User: The target is a phage protein with this sequence: MRDYRVPKAVGGFNPQKLYTEILKSESTERWYVQKQEDKTLISNGRALYIVPGRFPLADGFIEEESLNRVVPKWEDGVYCVDTKSEMALSNKTVAKVFRKGEEDFYFNRDFFKYFADDTFEYRMPDRGDTLYVAYQGKLIALIWAIRVSK
The starting design is a 92-residue minibinder: SSKFTIDLADDLLKSDTSAKEIEDILKGMSKDQVLDLVKSVIASPDSGTSRAFMVMIIIRGYIRSRGDEGMVEAFKRIIRESGDENFDFLAN

Structure prediction before any mutation:
């Protein structure tokens, strides 16, 4: 089926926005996709999104049957706090700042633009800096931290 | 592992370098350097999730860009020799 009727909000996402942006970036990104029974995993190597249900595939998507194997369990993470602060890292990159314990971690704000305007929960691994994003108790995204110089 | 691949592994794990950009970097590396890079990512003090994802991207990007089936077994050997279950799925 090539009819891309995508709901306006699904499982914490604006999936139409995510799909449109992926199509626009197809020539500049490598999009890995794994279809599962009730969800679709999508990643460009910097963020991974877990979209409920079917997500329309494009010709440039790369099927990766092991993508789910890099997805952690939500319950293994420790809660972290969205500080609501942002930091300009360069002319092109603004980072959102999250805090785990007494340490700050930085994530490209652009990776958050596909989420619905709603409330989310955040965790990170005990050892590490991958941001786990959950909506209504379900893991929906992984976002990898970026280094602030020094 | 060489200092070059140790530093590159750290940079890849902590930067905004996309899967496509990694693929382009790999094109400029020798086979031995790519193997060394995978070893360096595995040995990194980062989370199992981050290391496993980066190793997957490197291996898939290399095979996709080079089509070198002889390297598949070399990657699997490195994975098995690591003894780290985070990477077991890549050795199958």
């Amino acid at each position: 089926m090539r009819d891309y009727r995508v709901p306006k909000a699904v499982g914490g996402f604006n999936p139409q926005k995510l799909y449109t942006e992926i199509l626009k970036s197809e020539s500049t990104e490598r999009w890995y996709v794994q279809k599962q029974e009730d969800k679709t995993l999508i990643s460009n190597g910097r963020a991974l999104y877990i979209v409920p249900g079917r997500f329309p595939l494009a010709d440039g998507f790369i099927e990766e049957e092991s993508l789910n194997r890099v997805v952690p369990k939500w319950e293994d993470g420790v809660y972290c706090v969205d500080t609501k602060s942002e930091m300009a890292l360069s002319n092109k990159t603004v980072a959102k700042v999250f805090r785990k314990g007494e340490e700050d971690f930085y994530f490209n704000r652009d990776f958050f633009k596909y989420f619905a305007d709603d409330t989310f929960e955040y965790r990170m691994p005990d050892r590490g800096d991958t941001l786990y994003v959950a909506y209504q108790g379900k893991l929906i995204a992984l976002i990898w931290a970026i280094r602030v110089s020094k | 592992s060489s200092k070059f691949t140790i530093d590159l592994a750290d940079d890849l794990l902590k930067s905004d370098t996309s899967a496509k950009e990694i693929e382009d970097i790999l094109k400029g590396m020798s086979k031995d350097q790519v193997l060394d890079l995978v070893k360096s990512v595995i040995a990194s003090p980062d989370s199992g999730t981050s290391r496993a994802f980066m190793v997957m991207i490197i291996i898939r990007g290399y095979i996709r860009s080079r089509g070198d089936e002889g390297m598949v077994e070399a990657f699997k050997r490195i994975i098995r020799e690591s003894g780290d279950e985070n990477f077991d799925f890549l050795a199958n």
Where do they meet?

Advisor: All structures and binding effects here are predictions drawn from modelled interfaces, with nothing measured. The binder's fourth helix lies across target Tyr32, Gly45, Leu67, Val70 and Trp144. Its first two helices and their connecting loop meet a charged border that includes target Arg30, Arg46, Asp129 and Arg147. Each step modifies the best design so far, called the template.

User: Binder Phe53, in helix 4, rests against target Gly45, Val70 and Trp144. What does Phe53 to Pro do?

Advisor: Predicted affinity is far lower, and no reliable binding arrangement emerges. Proline probably disrupts the helix while also removing a large hydrophobic surface.

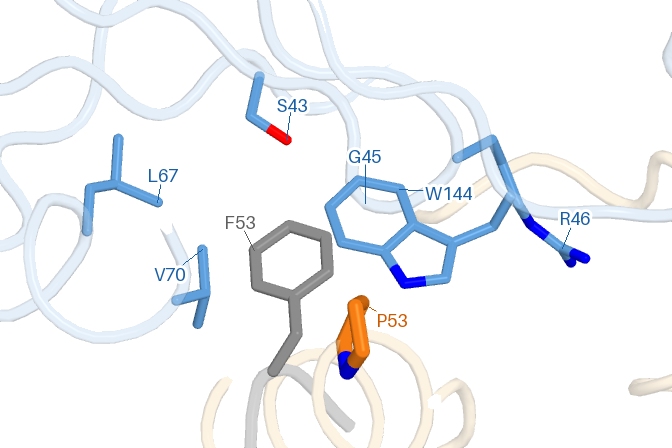
Phe53 to Pro, with the old side chain gray, the new one orange, and target residues including Gly45, Val70 and Trp144 blue. Only one of the repeated predictions is pictured each time, with dashes for its possible hydrogen bonds; the text goes by what most predictions agree on, which may be fewer bonds.

User: What about Val72 to Glu in helix 5, where the valine has no consistent target contact?

Advisor: It comes out ahead in the prediction and becomes the template. Glutamate makes no consistent contact either, and binder Phe89 loses touch with target Val70, so the contacts leave the gain unexplained.

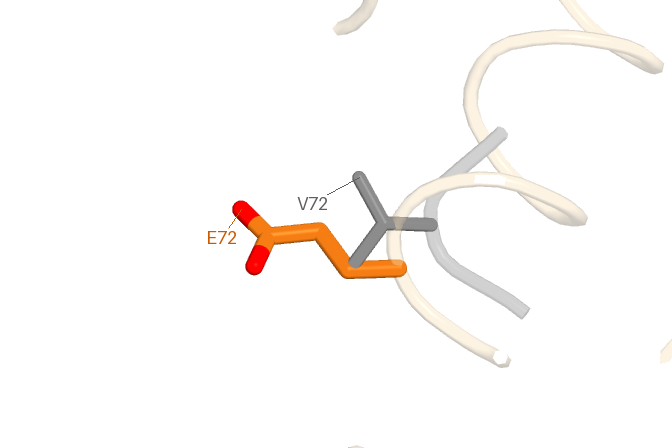
Val72 to Glu, with no target residue near enough to show.

User: Suppose Phe53 to Lys comes with Arg64 to Lys. Phe53 covers the hydrophobic patch, while Arg64, also in helix 4, touches target Arg30 and Ile62.

Advisor: The pair underperforms badly in silico, with no dependable placement on the target. Burying lysine's charge in that patch is a plausible cause, though neither replacement is isolated.

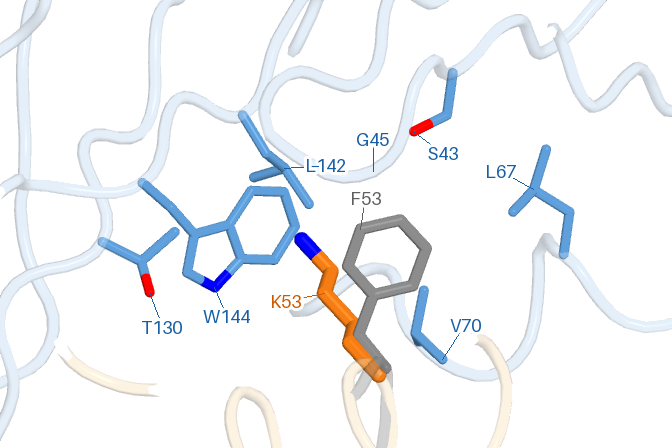
Phe53 to Lys, laid onto the earlier pose beside target Leu67, Val70 and Trp144.

User: Binder Tyr62, in helix 4, has no lasting target contact. How does Tyr62 to His fare?

Advisor: It is predicted to destabilize the complex greatly. Histidine also lacks a regular target partner, so the contacts offer no explanation. Tyrosine may support the binder's own fold.

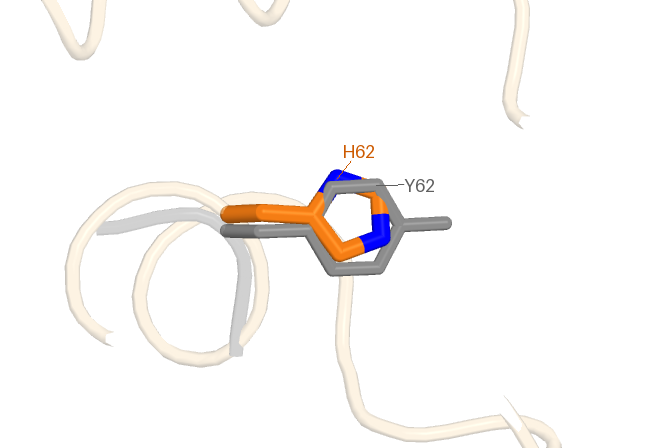
Tyr62 to His, with no target residue within drawing range.

User: Consider Asp10 to Glu, Ser50 to Ala and Arg64 to Lys. Asp10, in helix 1, forms a salt bridge with target Arg147. Ser50, in helix 4, hydrogen-bonds to target Thr130 and Trp144, and Arg64 meets target Arg30 and Ile62.

Advisor: This step comes out far behind in the prediction. Glu10 keeps a backbone hydrogen bond to Arg147 but loses the salt bridge, Ala50 only grazes serine's partners, and Lys64 keeps arginine's neighbours. The lost polar interactions may matter, but their individual costs are unknown.

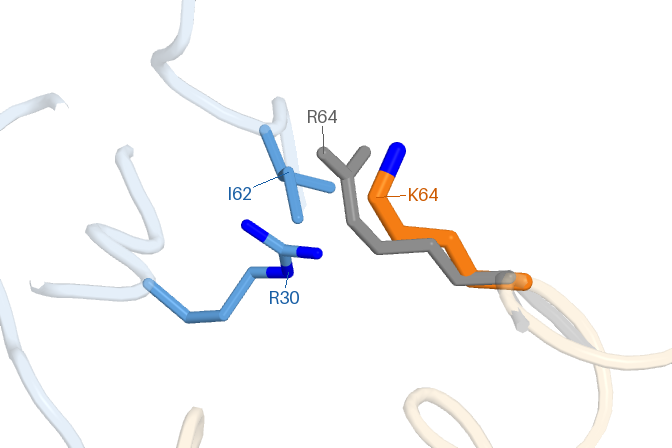
Arg64 to Lys beside target Arg30 and Ile62.

User: How about Ser18 to Thr, Ile57 to Met and Phe89 to Tyr? Loop residue Ser18 brushes target Glu29, Asn44 and Arg46. Ile57, in helix 4, touches target Tyr32, and Phe89, in helix 6, lies against target Ser66 and Arg69.

Advisor: Predicted affinity is lower. Thr18 still makes only glancing contact, Met57 touches target Gly45 instead of Tyr32, and Tyr89 keeps the same partners. Losing the packing against Tyr32 might contribute.

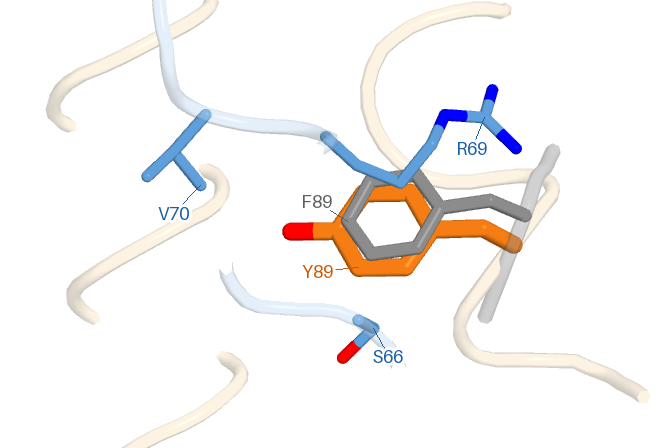
Phe89 to Tyr near target Ser66, Arg69 and Val70.

User: Ala19, in helix 2, touches target Tyr32 and shares a backbone hydrogen bond with target Asn44. What follows from Ala19 to Val?

Advisor: Predicted affinity is essentially unchanged, so the template stays. Valine reaches target Arg30 as well as Tyr32, but the Asn44 bond disappears, and binder Ile57 and Arg60 leave Tyr32. New contacts elsewhere may offset those losses.

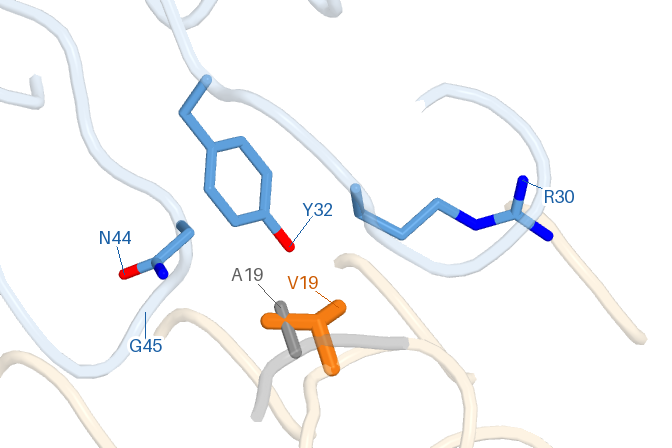
Ala19 to Val among target Arg30, Tyr32, Asn44 and Gly45.

User: Take Asp16 to Tyr with Ser18 to His, both in the binder loop. Asp16 hydrogen-bonds to target Asn108 and touches Phe111 and Ile146, while Ser18 skims the target.

Advisor: Together they are predicted to destabilize the complex severely. Tyr16 bonds through its backbone to target Arg46, and His18 hydrogen-bonds to target Glu29. However, the Asn108 bond goes, as do binder Lys14's salt bridge to target Asp129 and backbone bond to Arg147. The bulky rings may unsettle this stretch.

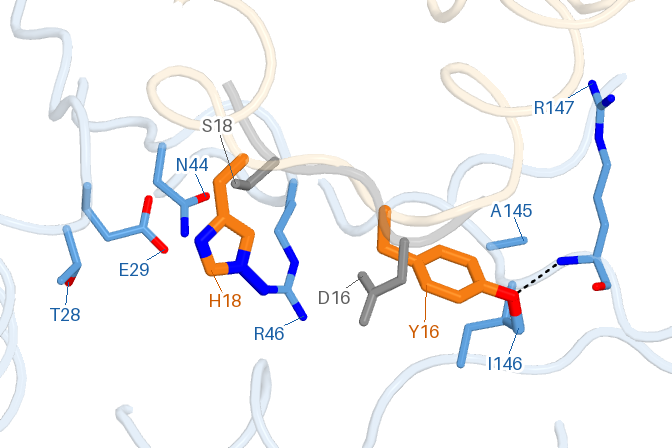
Asp16 to Tyr and Ser18 to His near target Glu29, Arg46 and Ile146.

User: And Lys14 to Arg, Arg64 to Gln and Phe89 to Tyr? Lys14, in helix 1, holds target Asp129 and Arg147. Arg64 meets target Arg30 and Ile62, and Phe89 meets target Ser66 and Arg69.

Advisor: The combination underperforms by a wide margin in silico. Arg14 and Tyr89 preserve the old contacts, while Gln64 keeps Ile62 and loses both the packing and the like-charge encounter with Arg30. These modest differences do not explain so large a drop.

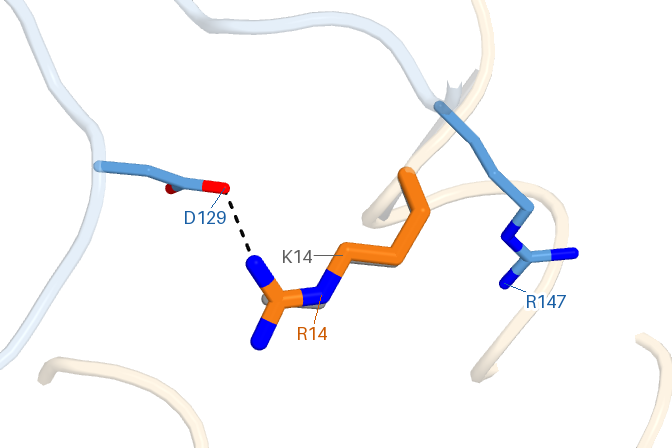
Lys14 to Arg beside target Asp129 and Arg147.

User: What of Lys14 to Asp, Ala52 to Tyr and Phe53 to Asn? Lys14 pairs with target Asp129, Ala52 in helix 4 grazes target Val70, and Phe53 covers the hydrophobic patch.

Advisor: Predicted affinity is much lower, and the binder finds no convincing position. Asp14 might repel Asp129, tyrosine might crowd Val70, and polar asparagine probably suits the patch poorly.

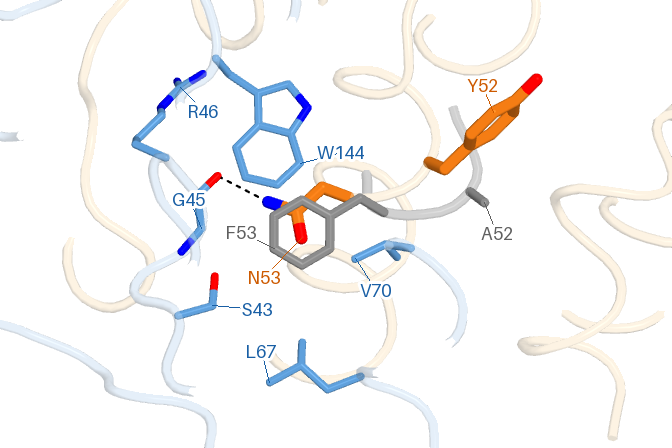
Phe53 to Asn and Ala52 to Tyr near target Gly45, Val70 and Trp144.

User: What happens with Ser50 to Ala and Phe53 to Leu? Ser50 bonds to target Thr130 and Trp144, and Phe53 contacts target Gly45, Val70 and Trp144.

Advisor: The pair outperforms the template in silico, and both replacements carry forward. Leu53 keeps phenylalanine's partners and Ala50 nestles against Trp144. Binder Thr49 also gains contact with Trp144, and binder Ala52 and Phe89 with Val70. Smaller nonpolar side chains may let the helix settle closer, though neither earns the credit alone.

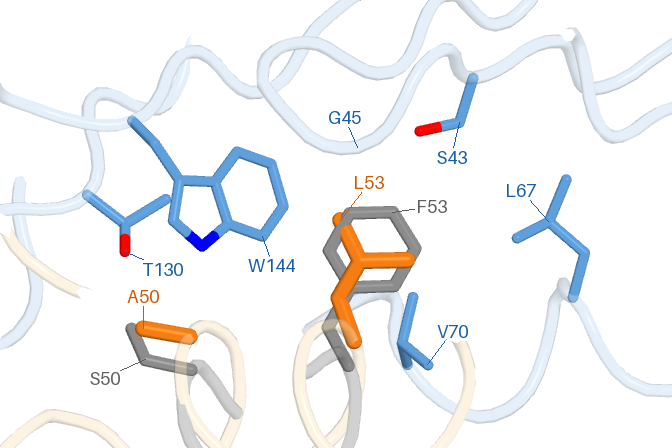
Phe53 to Leu and Ser50 to Ala near target Gly45, Val70, Thr130 and Trp144.

User: How do Thr49 to Ser, Gly70 to Ala and Asp88 to Glu fare? Loop residue Thr49 touches target Pro72 and Trp144. The others, in helices 5 and 6, have no regular target partners.

Advisor: This step is predicted to stabilize the complex and becomes the template. None of the new residues consistently touches the target, but the binder shifts. Its Asp16 gains a salt bridge and backbone hydrogen bond with target Arg46, plus contact with Trp144, while its Lys14 loses the bonds to target Asp129 and Arg147. The new seating may account for the gain, but which replacement causes it is unclear.

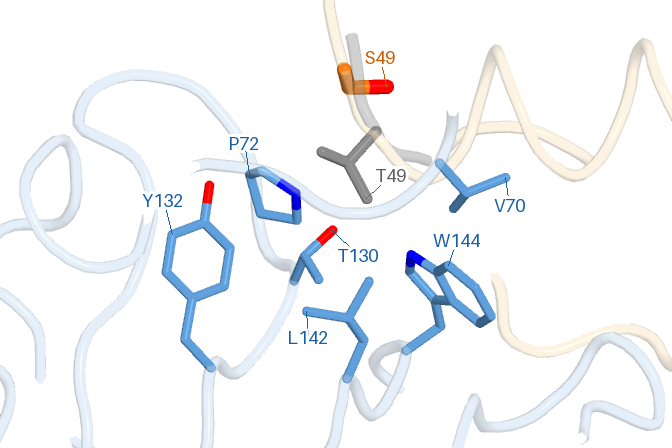
Thr49 to Ser near target Val70, Pro72 and Trp144.

User: Binder Asp10 has a salt bridge with target Arg147. What does Asp10 to Gly do?

Advisor: It comes out behind in the prediction. Glycine offers Arg147 only a backbone hydrogen bond. The binder shifts, restoring Lys14's bonds but breaking Asp16's bridge to target Arg46. Since the Glu10 variant also loses the Arg147 bridge, both aspartate's charge and its length may matter.

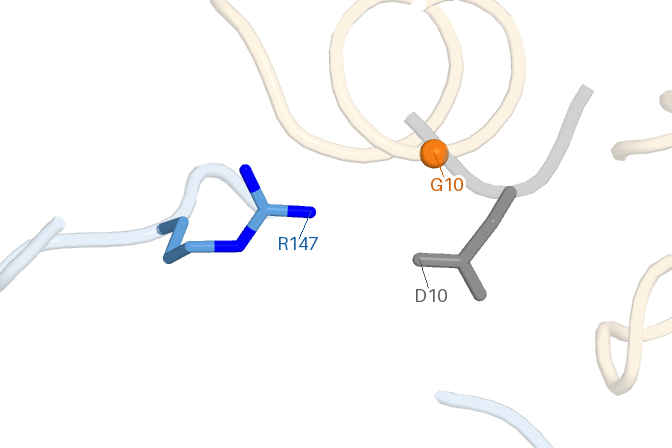
Asp10 to Gly beside target Arg147.

User: Consider Asp16 to Glu, Lys20 to Thr and Ile57 to Tyr. Asp16 engages target Arg46 and Trp144 through Ile146. Lys20, in helix 2, lies along target Thr28 through Arg30, and Ile57 now touches target Glu64.

Advisor: Predicted affinity is far lower. In a shifted pose, Glu16 bonds to target Asn108 instead of Arg46, Thr20 keeps only Thr28, and Tyr57 hydrogen-bonds to the target backbone at Arg30, Ser43 and Gly45. Binder Ala19 loses target Tyr32 and Asn44. Disruption around the binder loop probably outweighs the new bonds.

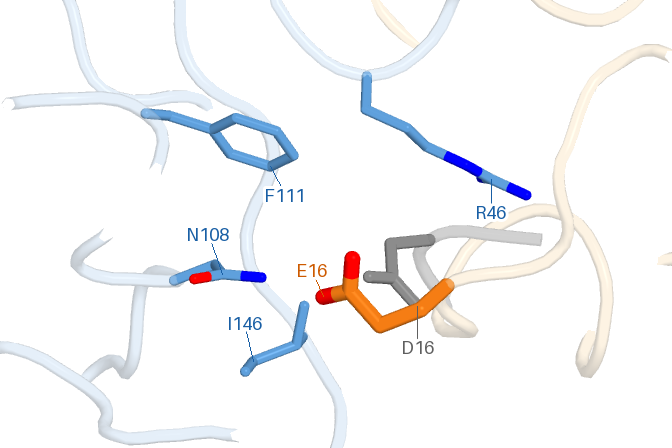
Asp16 to Glu, with the old binder laid onto the new pose, near target Arg46, Asn108 and Ile146.

User: Ile58, in helix 4, rests on target Tyr32. What about Ile58 to Thr?

Advisor: It comes out roughly level in the prediction, and the template keeps isoleucine. Threonine only brushes Tyr32, suggesting that close packing here contributes little.

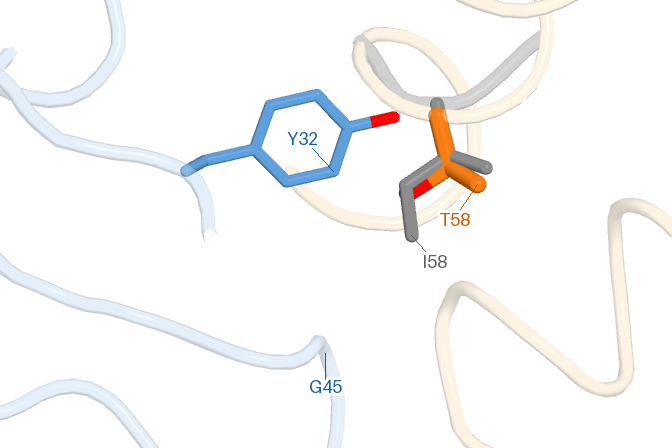
Ile58 to Thr beside target Tyr32 and Gly45.

User: And Ala50 to Arg with Ile57 to Arg? Ala50 lightly contacts target Val70, Thr130, Leu142 and Trp144, while Ile57 meets target Glu64.

Advisor: The pair falls far behind in the prediction, with no trustworthy bound arrangement. A long, charged side chain probably fits poorly in position 50's largely nonpolar surroundings, though Arg57 may share the blame.

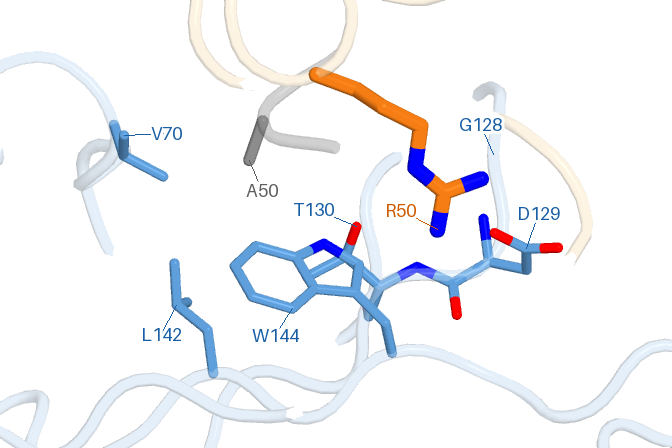
Ala50 to Arg, laid onto the earlier pose near target Val70, Thr130, Leu142 and Trp144.

User: Which design is best overall?

Advisor: The one combining Thr49 to Ser, Ser50 to Ala, Phe53 to Leu, Gly70 to Ala, Val72 to Glu and Asp88 to Glu. Its predicted affinity is far higher than the starting design's, and its interface is modelled with confidence.
Its sequence is: SSKFTIDLADDLLKSDTSAKEIEDILKGMSKDQVLDLVKSVIASPDSGSARALMVMIIIRGYIRSRGDEAMEEAFKRIIRESGDENFEFLAN

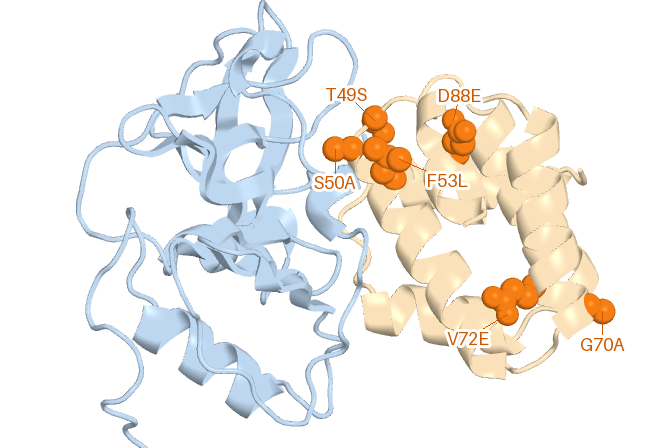
The final complex, with the target pale blue, the binder pale orange and side chains that differ from the start as orange spheres.

User: What does this target want from a binder?

Advisor: The predictions favor a nonpolar helix face over target Gly45, Leu67, Val70 and Trp144, with small Ala50 alongside Leu53. Binder Met54, never varied, covers much of that patch in the final model.

Around it, they favor aspartates at binder positions 10 and 16, paired with target Arg147 and Arg46. The final model also has salt bridges from binder Asp11, Glu23 and Asp46 to target arginines, and from binder Arg60 and Arg64 to the target's acidic Glu64 and Glu65 stretch. Binder Phe89 rests on target Ser66 and Arg69.

They disfavor proline at 53, glycine at 10 and histidine at 62. Combined replacements also caution against charged or polar residues at 53, arginine at 50, and larger side chains at 16 or 57.